Side-chain swaps in a nanobody against a Salinimonas DsrE family protein

The target was a DsrE family protein from Salinimonas: MARILVRFTQSPYQGSKAIDGVDFAMAATNYGHQVSALFEGNAVWMWQDDQHPPEGVKNLRKKLNALALFEVEPCYISRSAMSRLQVDIQSDQCVVIDSPGIVALLKQADHVVTF

The starting nanobody, numbered sequentially along its chain, was: QVQLQESGGGLVQAGGSLRLSCAASGNTFFIVETGWYRQAPGKERELVASIRRTNRTTYADSVKGRFTISRDNAKNTVYLQMNSLKPEDTAVYYCAAAVAEDDEDNDYKYVVFDYWGQGTQVTVSS

Predicted structure:
Amino acid sequence: MARILVRFTQSPYQGSKAIDGVDFAMAATNYGHQVSALFEGNAVWMWQDDQHPPEGVKNLRKKLNALALFEVEPCYISRSAMSRLQVDIQSDQCVVIDSPGIVALLKQADHVVTF
Amino acid sequence: QVQLQESGGGLVQAGGSLRLSCAASGNTFFIVETGWYRQAPGKERELVASIRRTNRTTYADSVKGRFTISRDNAKNTVYLQMNSLKPEDTAVYYCAAAVAEDDEDNDYKYVVFDYWGQGTQVTVSS
Repeated sequence: MARILVRFTQSPYQGSKAIDGVDFAMAATNYGHQVSALFEGNAVWMWQDDQHPPEGVKNLRKKLNALALFEVEPCYISRSAMSRLQVDIQSDQCVVIDSPGIVALLKQADHVVTF
Repeated sequence: QVQLQESGGGLVQAGGSLRLSCAASGNTFFIVETGWYRQAPGKERELVASIRRTNRTTYADSVKGRFTISRDNAKNTVYLQMNSLKPEDTAVYYCAAAVAEDDEDNDYKYVVFDYWGQGTQVTVSS
């Protein structure tokens, strides 16, 4: 059993990295690892409600609901990123975390995988 | 769809052991929790043990310390090791799975133990 931190940095719908990160996190739990997620930079937009995906692309905010079901937890969201981008996330699925907390997460993880 | 097949039931003397197996097939990636339930004649079905995909386990108080649930992801199989069996453990044991189902909008939803096996009889004689 390893502690895996999946770190999201890219805007939703800008290529496939956000989707790939969610799929990776879900798959990693199937091997008994402790998997958590960190959303920083433009990835904080992934948690915004009422998204308008590009035509033919499934809603990424809804895909994030799978994280809790697959026991990817906690899901951390950067306070400084939310402030800078003026994004107000009101999901009880997220733990707001400051910069010292992020440093602690990075130090405690056995593996950090960035998307 | 998920299909579940139990095996390993039978007759055993009190104090003995049995190992039940639950083999899953179909869309097994979406299983988020697998559990063993039992039902004795005239009684309500009760949870015995469950295991989540992260290997977190839950046990009924009546079986703690005697039963162990485990899974083998490579075989898509969940096991219930039953030790120190008592006559009151006599029941039909059912394997059940809870899944996360994706709807057409990619909105994953938890489907509470909606898939069940046929059951396997465990009889513990004194």

All structures and binding outcomes described here were predicted by computer, and none was measured.

1. The first swap was Asn55Tyr, in the nanobody's CDR2, and predicted binding was essentially unchanged from the start. Asparagine had grazed Gly32 in a target loop, and the larger tyrosine ring rested against it. This closer contact brought no evident benefit, so the starting sequence remained the working design.

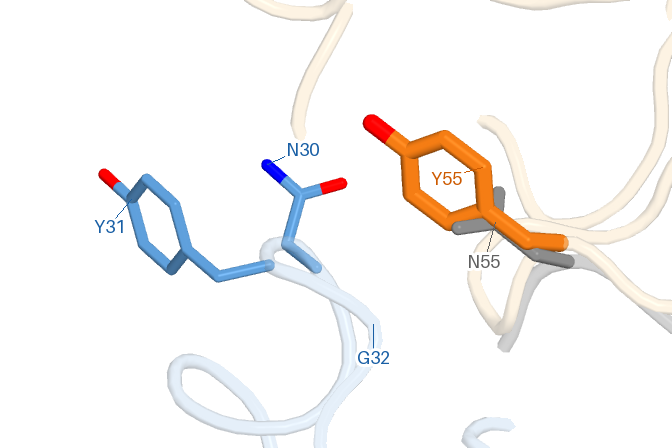
Asn55Tyr is shown with the old side chain in gray, the new one in orange, and target Asn30, Tyr31 and Gly32 in blue. Throughout, dashed lines are the polar contacts of just the one model drawn; the text follows the consensus of the predictions, so the two can differ.

2. As for Ala100Met in CDR3, modelled binding was largely unaffected. Methionine kept alanine's contacts with target Leu69 and Phe70 and also reached Ala66. Binder Tyr108 and Tyr110 gained contacts, but others in the loop disappeared, including the salt bridge from Asp105 to target Lys62. Gains and losses may have cancelled, and alanine stayed.

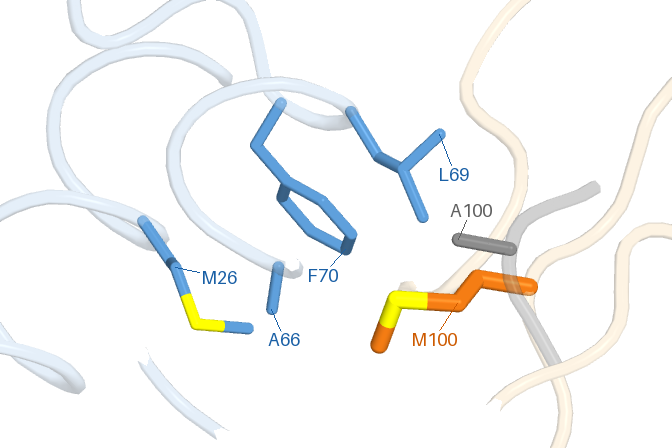
Ala100Met is shown with target Met26, Ala66, Leu69 and Phe70.

3. Once Arg56Lys was made in CDR2, the binder was expected to grip about as tightly as the working design. Arginine had formed salt bridges with target Glu71 and Glu73, whereas lysine paired only with Glu73. A positive charge of either kind seemed adequate beside these acidic residues, and the swap was not adopted.

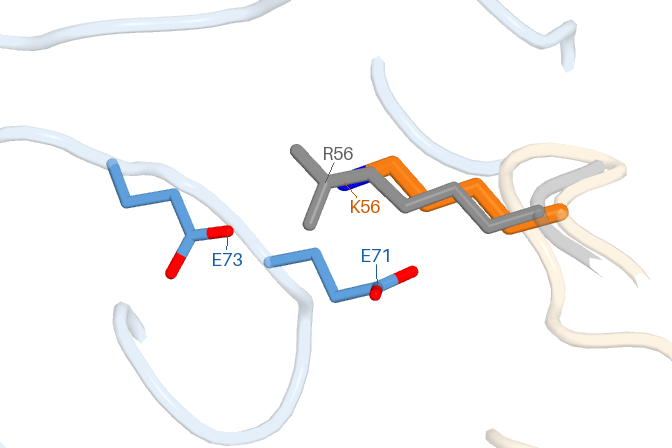
Arg56Lys is shown with target Glu71 and Glu73.

4. The affinity of the Asp103Gly variant was estimated to be higher than that of the working design. Neither residue at this CDR3 position touched the target steadily, but the neighbors shifted. Binder Asp105 gained a hydrogen bond to the backbone of target Asn59, and binder Asn106 settled against target Lys62, while binder Asp107 lost its contacts. Glycine's backbone freedom may have let the loop seat itself better. The swap was carried forward.

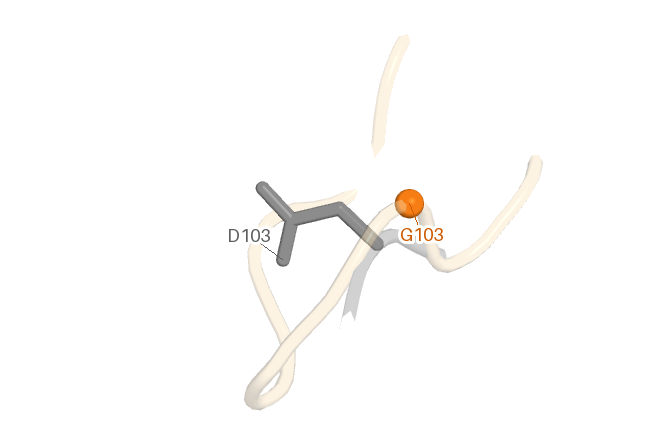
Asp103Gly is shown with no target residue close enough to be drawn.

5. Arg52His, in CDR2, probably impaired binding, according to the prediction. Histidine still touched target Glu71, but a hydrogen bond replaced arginine's salt bridge, and binder Thr54 lost its packing against target Thr29 and Glu71. A shorter, mostly uncharged side chain was presumably a poorer partner for the carboxylate. Arginine was retained.

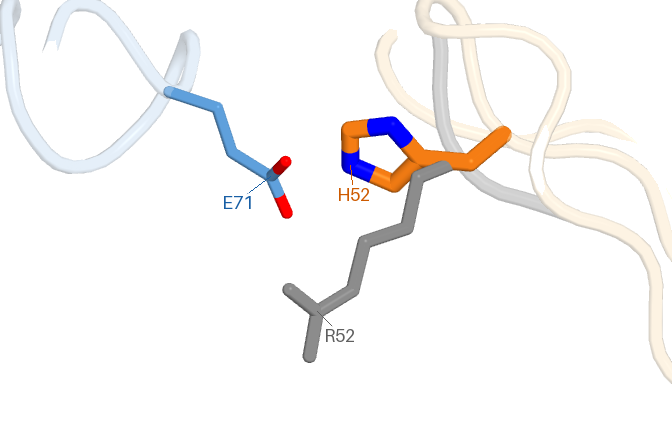
Arg52His is shown with target Glu71.

6. With Tyr108Asp in CDR3, computed binding came out far weaker than for the working design. Tyrosine had lain against Met26, Ala66 and Phe70, a nonpolar patch on the target's helices. Aspartate instead touched target Lys62 and made a backbone hydrogen bond with Asn65, and binder Ala100 lost contact with target Leu69. A small, charged group apparently could not replace the ring on that patch, and the swap was dropped.

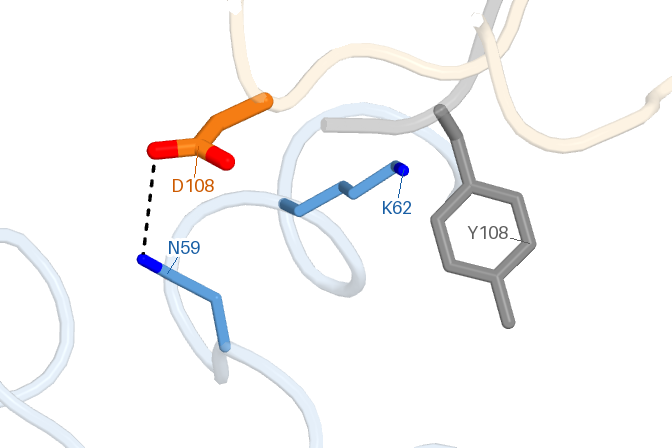
Tyr108Asp is shown with target Asn59 and Lys62, the old binder being laid onto the new pose.

7. The swap in this round was Asp105Pro, also in CDR3, and predicted binding was greatly weakened. Aspartate had hydrogen-bonded to the backbone of target Asn59 and formed a salt bridge with Lys62. The variant could not be placed reliably on the target, so its contacts were unknown. Proline lacks the charge and constrains the backbone, and either effect could have mattered. Aspartate stayed.

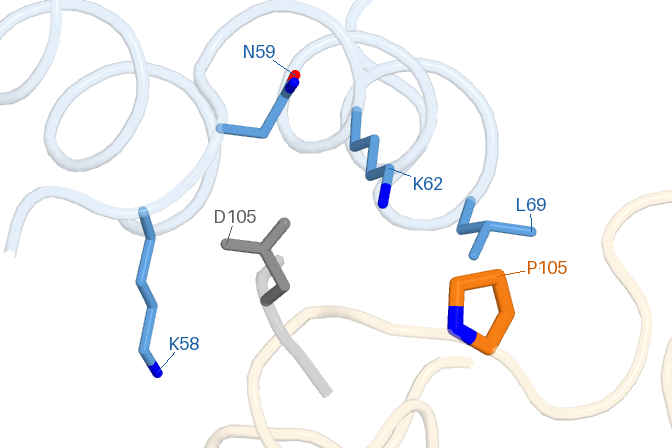
Asp105Pro is shown laid onto the earlier design's pose, with target Lys58, Asn59, Lys62 and Leu69.

8. In the case of Tyr110Leu in CDR3, modelled binding improved. Both side chains only brushed target Leu69. Elsewhere, binder Asp105 gained packing against target Asn59, and binder Tyr108 lost contact with target Met26. These small shifts did not clearly explain the gain. Leucine joined Gly103 in the working design.

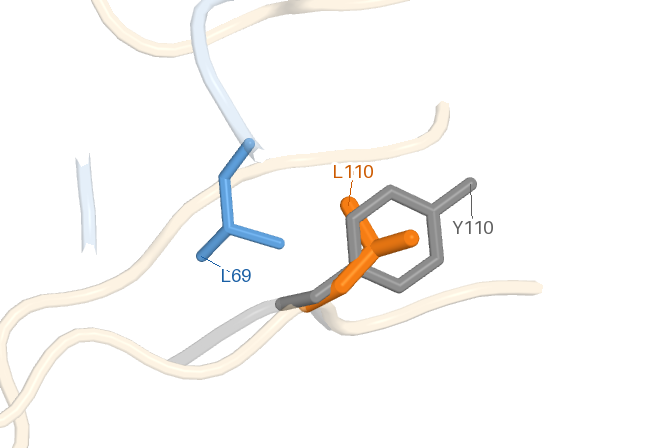
Tyr110Leu is shown with target Leu69.

9. Once Phe30Ser/Asn55Tyr was made, the binder was expected to grip more tightly than the working design. In CDR1, serine gave up phenylalanine's contact with target Phe70 and made no steady replacement. In CDR2, tyrosine lay against target Met1, Tyr31 and Gly32, where asparagine had only grazed Gly32. The wider contact may have helped, but Asn55Tyr alone had been neutral in the starting design and Phe30Ser had not been tried alone, so neither could be given the credit. Both were carried forward.

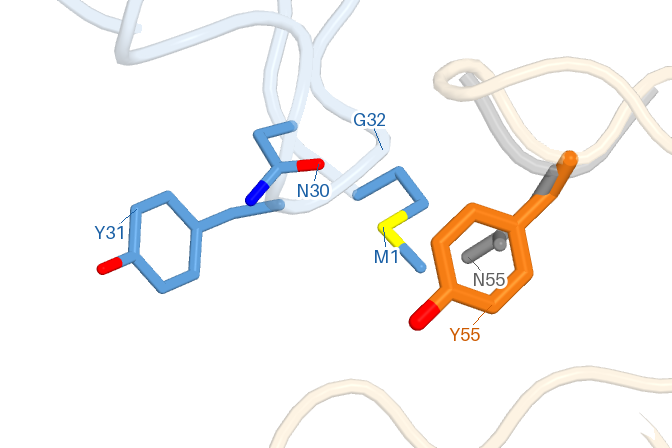
Asn55Tyr is shown with target Met1, Asn30, Tyr31 and Gly32.

10. The affinity of the Thr54Asn/Lys109Phe variant was estimated to be far lower than that of the working design. Thr54 in CDR2 had packed against target Glu71 and hydrogen-bonded to it, while Lys109 in CDR3 had only skimmed target Leu69. No dependable bound arrangement emerged for the variant. Disturbing the Glu71 contact was a plausible cause, but the effects of the two swaps could not be separated, and neither was kept.

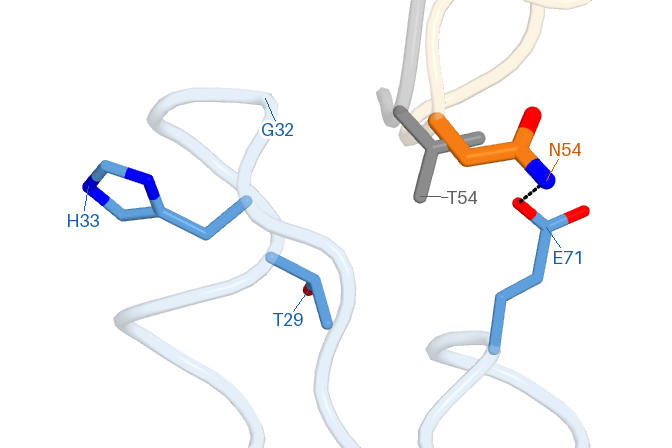
Thr54Asn is shown with target Thr29, Gly32, His33 and Glu71.

11. Tyr55Leu probably made no difference to binding, as modelled. Leucine kept the contact with target Gly32 but lost those with Met1 and Tyr31, and the hydrogen bond from binder framework residue Asn73 to target Asn30 moved to that residue's backbone. The tie suggested that tyrosine's wider reach was not essential, although it stayed in the working design.

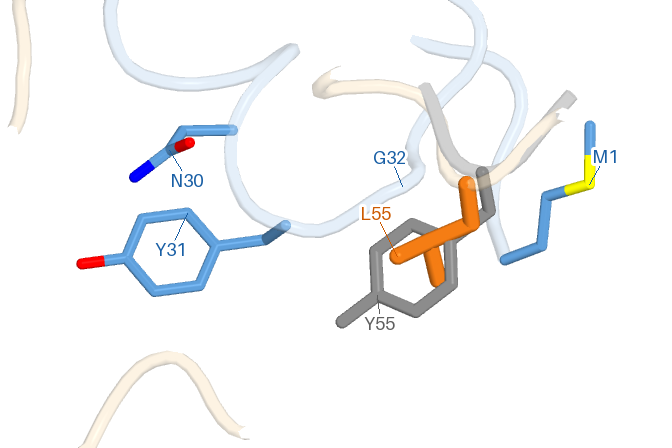
Tyr55Leu is shown with target Met1, Asn30, Tyr31 and Gly32.

12. With Arg53Val in CDR2, predicted binding came out far weaker than for the working design. Valine preserved the packing against target Thr29, Asn30 and Phe70, but could not supply arginine's hydrogen bonds to Thr29 and the backbone of Met26. Binder Tyr108 also lost contact with target Phe70, and new hydrogen bonds elsewhere did not compensate. The site appeared to need a long hydrogen-bond donor as well as packing, and arginine stayed.

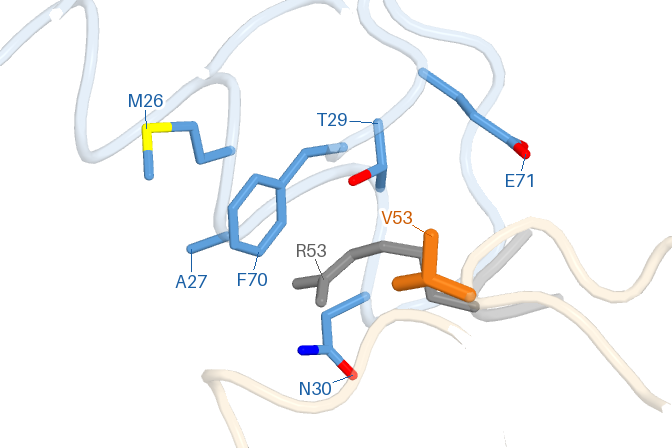
Arg53Val is shown with target residues including Met26, Thr29, Asn30 and Phe70.

13. This round's swap was Tyr108Thr, and computed binding was greatly weakened. Tyrosine had covered target Ala66 and Phe70, whereas threonine scarcely reached Lys62. Binder Ala100 lost target Leu69, and binder Asp105 and Asn106 lost their hydrogen bonds to the backbone of target Asn59. Since neutral threonine fared poorly just as aspartate had, the missing ring was a likelier cause than charge alone. Tyrosine was retained.

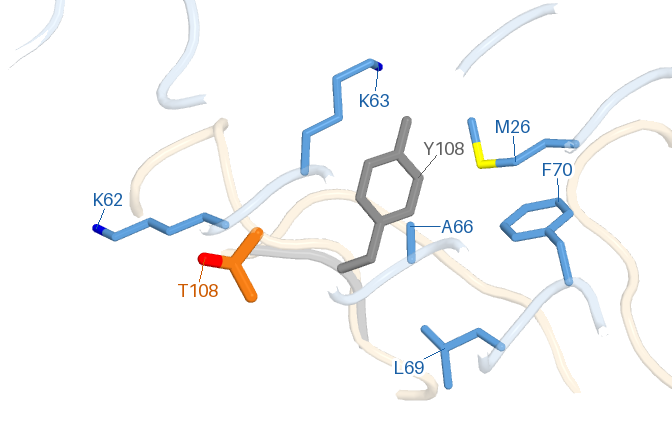
Tyr108Thr is shown with target residues including Lys62, Ala66, Leu69 and Phe70.

14. As for Phe29Trp/Val111Lys, modelled binding was largely unaffected. Phe29 in CDR1 by then made only glancing contact with target Phe70, as did tryptophan, and neither valine nor lysine at CDR3 position 111 touched the target steadily. Both positions seemed peripheral, and the working design was left as it was.

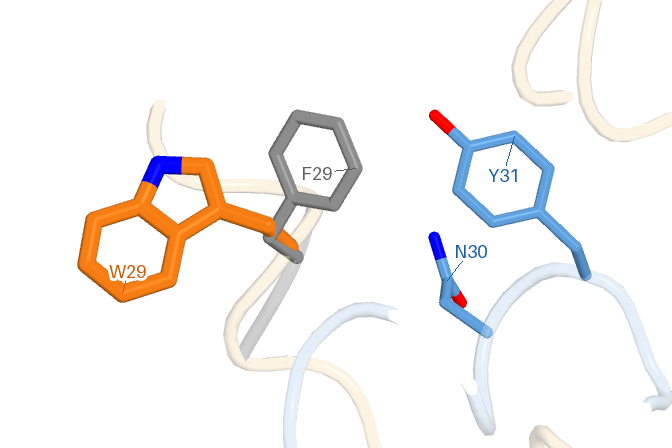
Phe29Trp is shown with target Asn30 and Tyr31.

15. Once Val32Tyr was made in CDR1, the binder was expected to grip far more loosely than the working design. Valine had lightly touched target Leu69, Phe70 and Glu71, while tyrosine pressed against Leu69 and Glu71. The contacts alone did not explain so large a loss, though the bulky ring may have crowded a surface that CDR2 and CDR3 also used. Valine stayed.

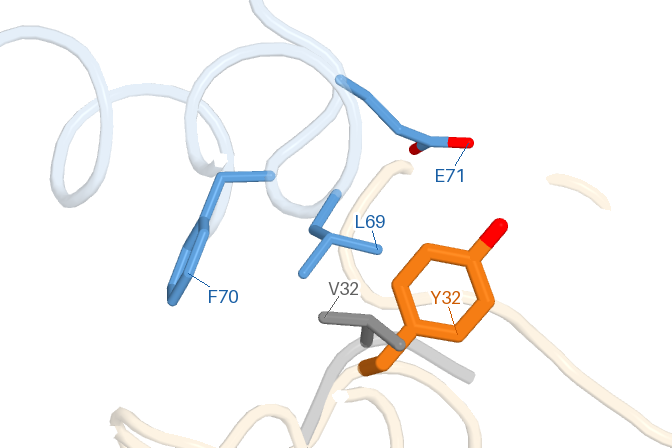
Val32Tyr is shown with target Leu69, Phe70 and Glu71.

16. The affinity of the Arg53Gly variant was estimated to be far lower than that of the working design. Glycine removed the side chain that had hydrogen-bonded to target Met26 and Thr29 and lain against Thr29, Asn30 and Phe70, and the variant's position on the target was uncertain. Like the valine result, this pointed to a need for arginine's reach and polar tip. The swap was discarded.

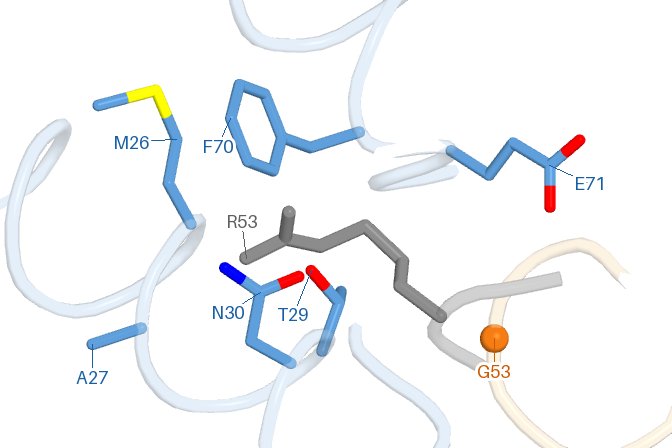
Arg53Gly is shown with target residues including Met26, Thr29, Asn30 and Phe70.

The best design overall came from round 9 and carried Phe30Ser/Asn55Tyr/Asp103Gly/Tyr110Leu. It was predicted to bind far better than the start, with moderate confidence in the modelled interface.

Its sequence was: QVQLQESGGGLVQAGGSLRLSCAASGNTFSIVETGWYRQAPGKERELVASIRRTYRTTYADSVKGRFTISRDNAKNTVYLQMNSLKPEDTAVYYCAAAVAEDGEDNDYKLVVFDYWGQGTQVTVSS

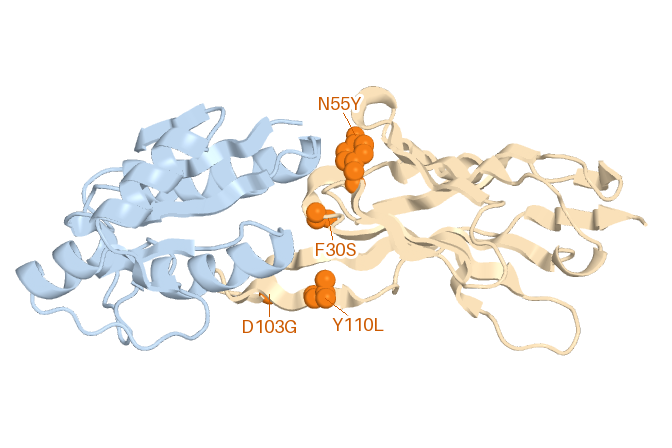
The whole final complex is shown with the target in pale blue, the binder in pale orange, and side chains that differ from the start as orange spheres.

Against this target, the predictions favored a basic, hydrogen-bonding CDR2. Binder Arg53 reached the helix bearing target Met26, Thr29 and Asn30, with framework Arg71 and Asn73 also bonding to that asparagine. Binder Arg52, Thr54 and Arg56 gathered around target Glu71. Arginine was preferred to histidine at binder position 52, whereas 56 accepted lysine and 55 took tyrosine or leucine.

In CDR3, the predictions favored a large aromatic ring at 108 over target Ala66 and Phe70, and a nonpolar residue at 100 against target Leu69 and Phe70. Binder Asp102 and Asp105 supplied negative charges for target Lys58 and Lys62, with binder Asn106 bonding to the nearby backbone. The predicted gains came at the margins of this interface, from glycine at binder position 103, leucine at 110, and Ser30 together with Tyr55. The changes to avoid, by the same predictions, were small side chains at 53 or 108, proline at 105, a bulky ring at 32, and the Thr54Asn/Lys109Phe pair.